# Side-chain replacements in a minibinder for bacterial ribosomal protein uL18

The target is the bacterial large ribosomal subunit protein uL18.

Target sequence: MATARDRKRKKIRAKISGTSTRPRLSVFKSNTAIYAQLIDDEKASTLVSASGSDAGKVGQEIAKKAIAKKINKIVFDRGGYIYTGKILALAEGARKAGLKF

Starting minibinder: GEEEEEEERRFLNHLRNFARMIKEHRPSRKEAMEIFIDILENYAPKVWKKYFPGVKSKKEAFEEFMKLISQ

All structures and effects on binding are computed, so they are plausible estimates rather than measurements.

## N to S at position 17, P to G at position 27, E to Q at position 34

Binder N17, in helix 1, rests against target I39; loop residue P27 grazes target Y35; and E34, in helix 2, hydrogen-bonds to target N31. Replacing all three is predicted to diminish binding sharply, and the starting design remains the baseline. The variant cannot be placed reliably, so no single replacement can be blamed.

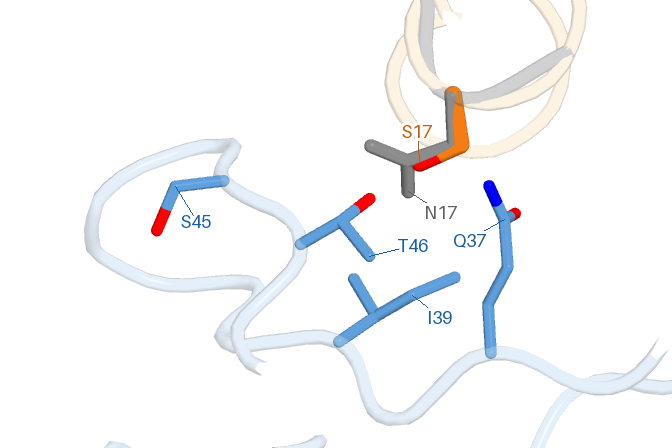
N to S at position 17, overlaid on the earlier pose near target Q37 and I39, with the old side chain gray, the new one orange and target residues blue. Throughout, dashed lines are the polar contacts of just the one model drawn; a bond that most other predictions lack is treated as absent in the text.

## R to Y at position 9, E to Y at position 31

Binder R9 has no lasting target contact, whereas E31, in helix 2, hydrogen-bonds to target S30 and Y35. With tyrosine at both positions, predicted affinity falls steeply. No dependable pose emerges; a large ring may fit poorly into the polar site around position 31.

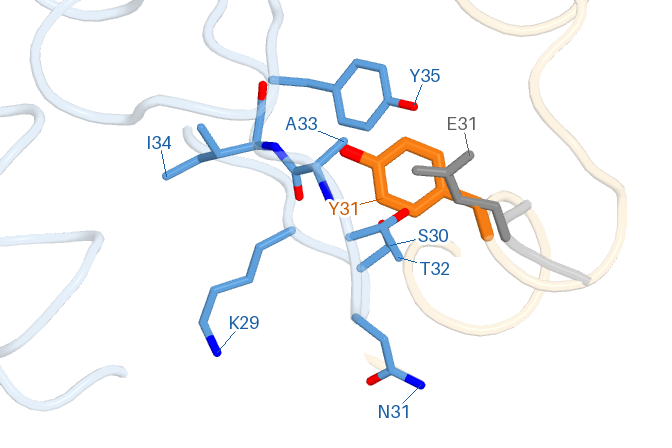
E to Y at position 31, overlaid on the earlier pose near target S30 and Y35.

## E to K at position 3, R to T at position 20, E to L at position 31

Binder E3 makes no steady contact, R20 hydrogen-bonds to target T46 and the A44 backbone, and E31 bonds to target S30 and Y35. The variant is computed to be highly unfavorable, and its placement is uncertain. Leucine cannot form side-chain hydrogen bonds and threonine lacks arginine's reach, so lost polar contacts are a plausible cause.

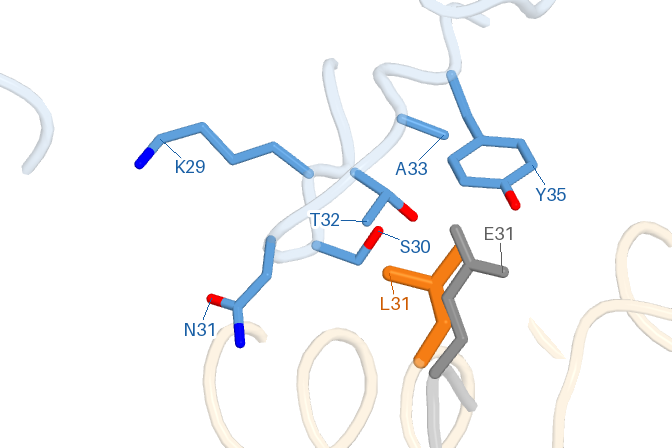
E to L at position 31, overlaid on the earlier pose near target S30, T32 and Y35.

## N to Q at position 13, Y to V at position 51

Binder N13, in helix 1, only brushes target D41, and Y51 lies in a loop without steady target contact. Predicted binding is essentially unchanged, and neither replacement is kept. The longer glutamine skims target R24, I39, D41 and A44, apparently too lightly to matter, while valine makes no lasting contact.

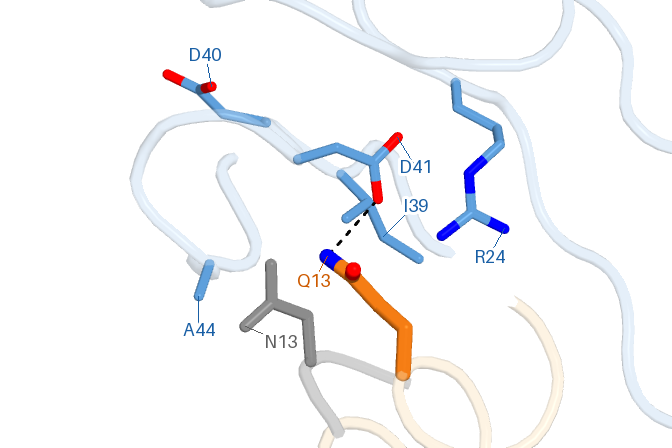
N to Q at position 13, with target R24, I39, D41 and A44.

## F to M at position 18, E to Q at position 34, N to A at position 42

Binder F18 lies against target F28, E34 bonds to target N31, and N42, in helix 2, touches target Y81. Together these replacements are predicted to impair binding. Without a reliable pose, the cause is unresolved, although losing an aromatic partner for target F28 could contribute.

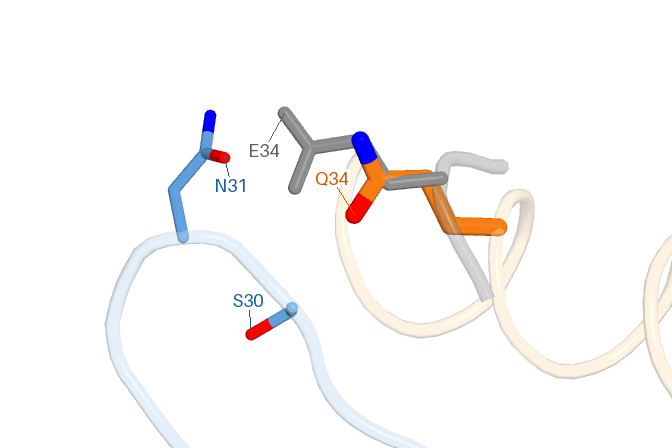
E to Q at position 34, with target S30 and N31.

## N to A at position 42

Here only binder N42, the neighbor of target Y81, is replaced. Predicted affinity rises substantially, and this variant becomes the baseline. Alanine retains the Y81 contact; elsewhere, binder N13 gains a hydrogen bond to target D41 and binder D38 meets target K29. A small, helix-favoring residue may let the binder settle more closely. The preceding loss therefore probably involved position 18 or 34.

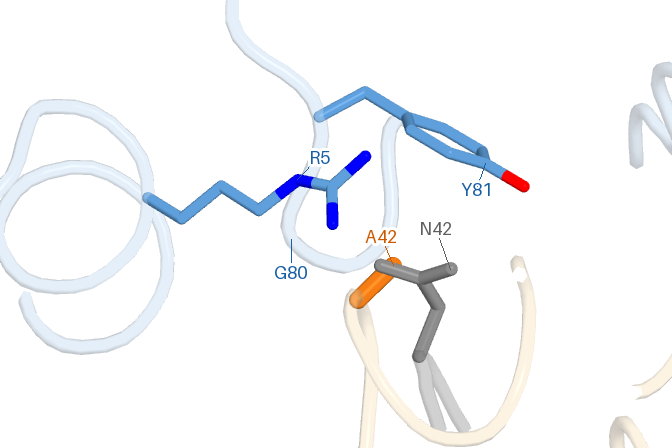
N to A at position 42, with target G80 and Y81.

## E to D at position 3, E to Q at position 41

In the new baseline, binder E3 forms a salt bridge with target R13, while binder E41 has no steady partner. Shortening the first and neutralizing the second is predicted to diminish binding greatly. The pose is undetermined. Aspartate may not reach the arginine, but the two effects cannot be separated.

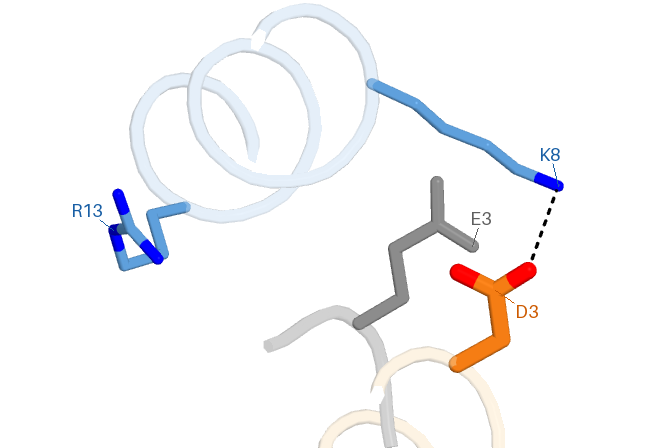
E to D at position 3, with target K8 and R13.

## H to W at position 14

Binder H14, in helix 1, contacts target F28 and hydrogen-bonds to target S26 and the V27 backbone. Tryptophan here is computed to be strongly unfavorable. No trustworthy complex results, perhaps because the broad, rigid ring cannot fit while preserving hydrogen bonds to this strand.

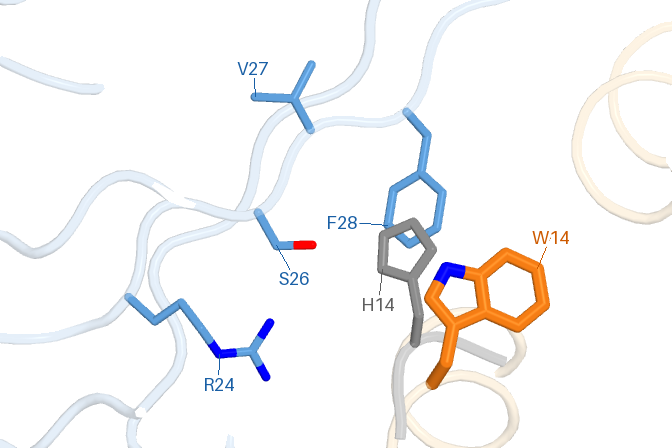
H to W at position 14, with target S26, V27 and F28.

## N to R at position 13, H to R at position 14, E to N at position 31

Binder N13 bonds to target D41, H14 to target S26 and V27, and E31 to target S30 and Y35. The combination is predicted to improve binding, and all three replacements enter the baseline.

Binder R13 forms salt bridges with target D41 and D77 and bonds to the I16 backbone, despite lying near the positive target R24. Binder R14 bonds to the backbone of target V27 and G79 while touching F28. Binder N31 retains the S30 and Y35 bonds and adds target T32. Long, flexible arginines seem suited to these acids and backbone groups, apparently offsetting binder D38's lost contacts with target K29 and Y81, though credit cannot be divided among the replacements.

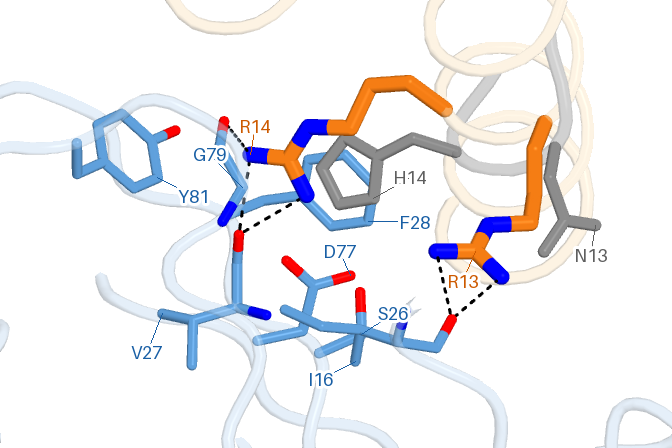
H to R at position 14 and N to R at position 13, with target I16, V27, F28, D77 and G79.

## N to H at position 17, P to E at position 27, N to H at position 31

Binder N17 now touches target F28 and I39, and its backbone bonds to target Q37. Binder P27 leans on target Y35, and binder N31 bonds to target S30, T32 and Y35. Predicted affinity drops sharply with these replacements, and no clear pose is found. The histidines may crowd their sites, or the loop may need proline's rigidity.

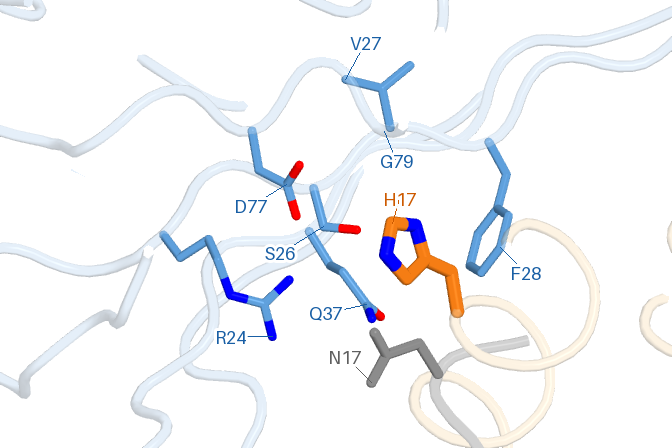
N to H at position 17, with target R24, F28, Q37 and D77.

## N to D at position 17

This variant places a negative charge on binder N17's site beside target F28 and I39, with little change in size. It is predicted to impair binding severely and is not kept. The binder adopts a different pose, with D17 bonding to the backbone of target T46. The charge may be poorly accommodated in the baseline arrangement.

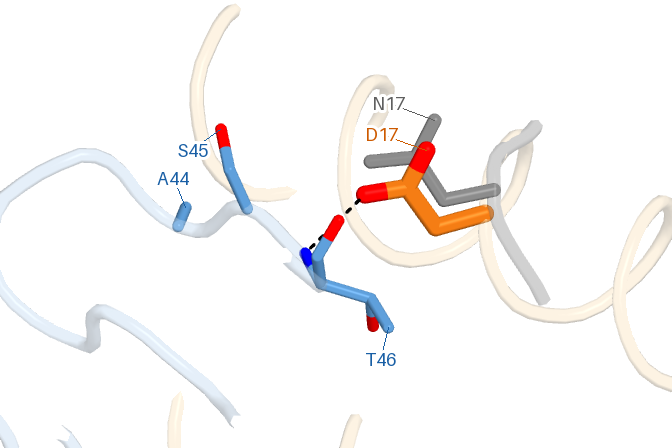
N to D at position 17, with the old binder overlaid on the new pose near target A44, S45 and T46.

## N to D at position 17, H to F at position 25

The same replacement of binder N17 is paired with one at H25, which lies against target Y35, S49, A50 and S51 and hydrogen-bonds to both serines. This pair is predicted to boost binding and becomes the baseline.

Binder F25 gives up the hydrogen bonds but covers the same patch and also reaches target Q37. Binder D17 touches target F28 and forms a salt bridge with target R24, although the like-charged D77 is close. Since aspartate alone was computed to be unfavorable, the nonpolar ring probably secures a pose in which that bridge can form. Phenylalanine is not tested alone.

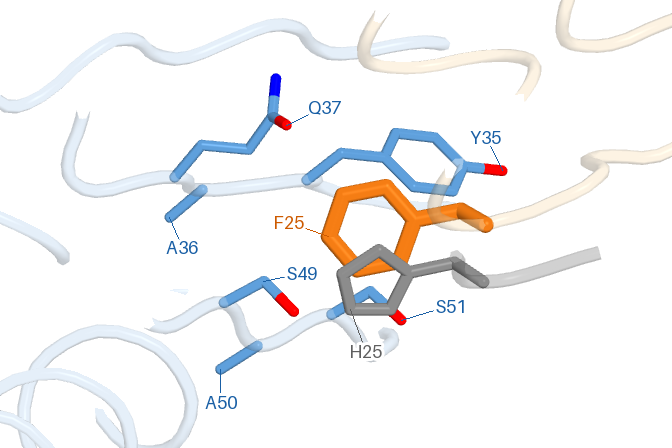
H to F at position 25, with target Y35, Q37, S49, A50 and S51.

## E to I at position 6, F to H at position 25

Binder E6 has no steady target contact, while F25 spans target Y35, Q37 and S49 to S51. The replacements are computed to be very unfavorable. Isoleucine finds no partner; histidine recovers its serine bonds but loses Q37, and the pose changes. This supports the inference that binder D17 depends on F25, though position 6 may contribute.

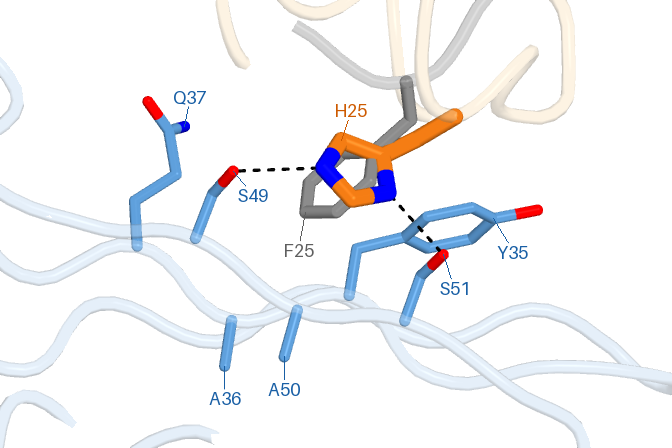
F to H at position 25, with target Y35, Q37, S49 and S51.

## I to K at position 39

Binder I39, in helix 2, sits against target F28. With lysine, predicted affinity falls markedly and the binder has no well-defined placement. Burying a charge in this hydrophobic contact is probably costly.

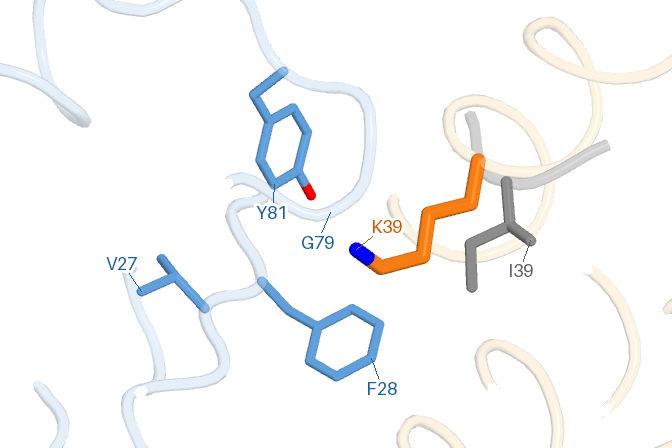
I to K at position 39, overlaid on the earlier pose near target F28 and G79.

## I to F at position 39

Binder I39's contact with target F28 is now tested with an aromatic side chain. This is predicted to diminish binding, though less than lysine does. Phenylalanine makes no steady target contact, and binder E34 loses a hydrogen bond to target N31, while binder D17 gains one to target S26. The position seems to require isoleucine's shape as well as its hydrophobicity.

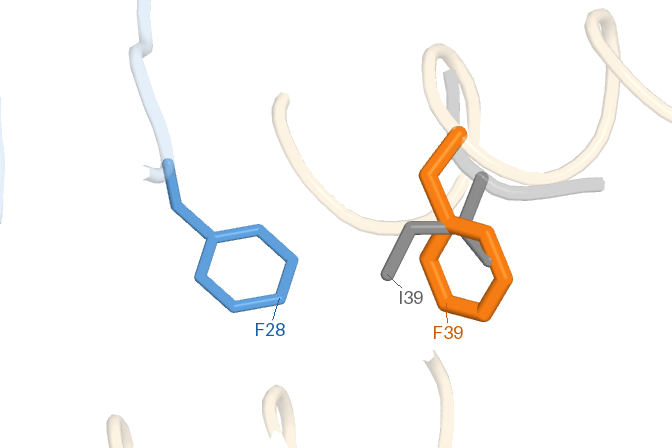
I to F at position 39, with target F28.

## M to K at position 21, E to F at position 24

In helix 1, binder M21 contacts target F28 and Y35, and E24 hydrogen-bonds to target S49. Replacing both is computed to be strongly unfavorable, leaving no credible pose. A charge among the aromatic rings, the lost serine bond, or both could be responsible.

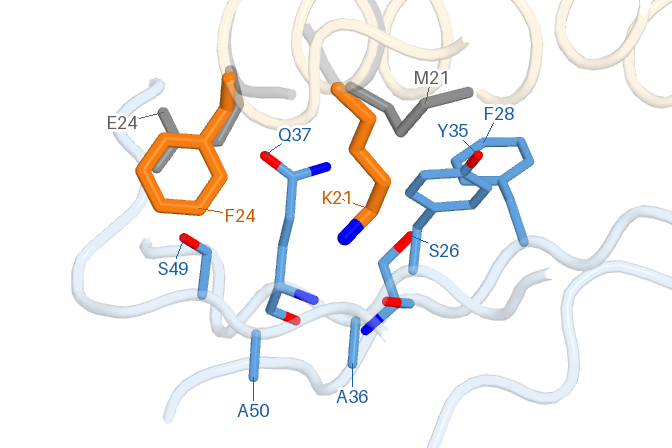
E to F at position 24 and M to K at position 21, overlaid on the earlier pose near target F28, Y35 and S49.

## The final design and the target's preferences

The best design carries R13, R14, D17, F25, N31 and A42. It is predicted to bind far better than the starting design, with a confidently modelled interface.

Final sequence: GEEEEEEERRFLRRLRDFARMIKEFRPSRKNAMEIFIDILEAYAPKVWKKYFPGVKSKKEAFEEFMKLISQ

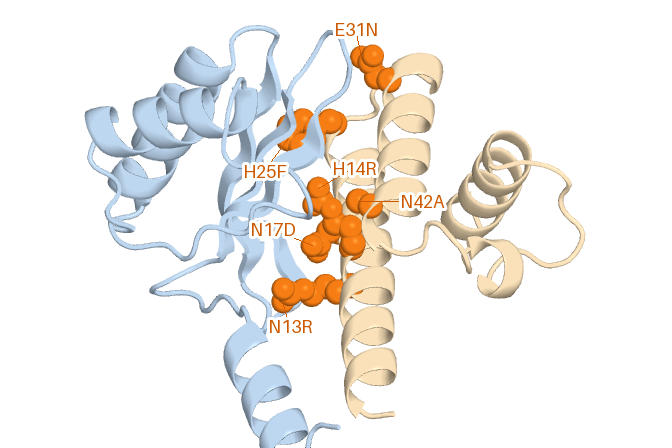
The final complex, with the target pale blue, the binder pale orange and side chains that differ from the start as orange spheres.

The predictions favor a hydrophobic center in which binder F18, M21, I35 and I39 cover target F28, with M21 and I35 also meeting Y35. Beside it, phenylalanine at binder position 25 suits the patch from target Y35 and Q37 to S49 through S51. Small alanine is favored over asparagine at binder position 42.

Around this center, the favored side chains are polar: arginine at position 13 for target D41 and D77, arginine at 14 for the target V27 and G79 backbone, and asparagine at 31 for target S30, T32 and Y35. These three are supported only as a group. Aspartate at 17 pairs with target R24, but is favored only alongside F25. Binder E24, E34 and Y43 supply hydrogen bonds to target S49, N31 and the G79–G80 backbone, respectively.

The predictions argue against tryptophan at binder position 14, lysine or phenylalanine at 39, and aspartate at 17 with histidine at 25. Less certainly, because other replacements accompanied them, they also disfavor bulky or nonpolar residues at 31 and a charge at 21.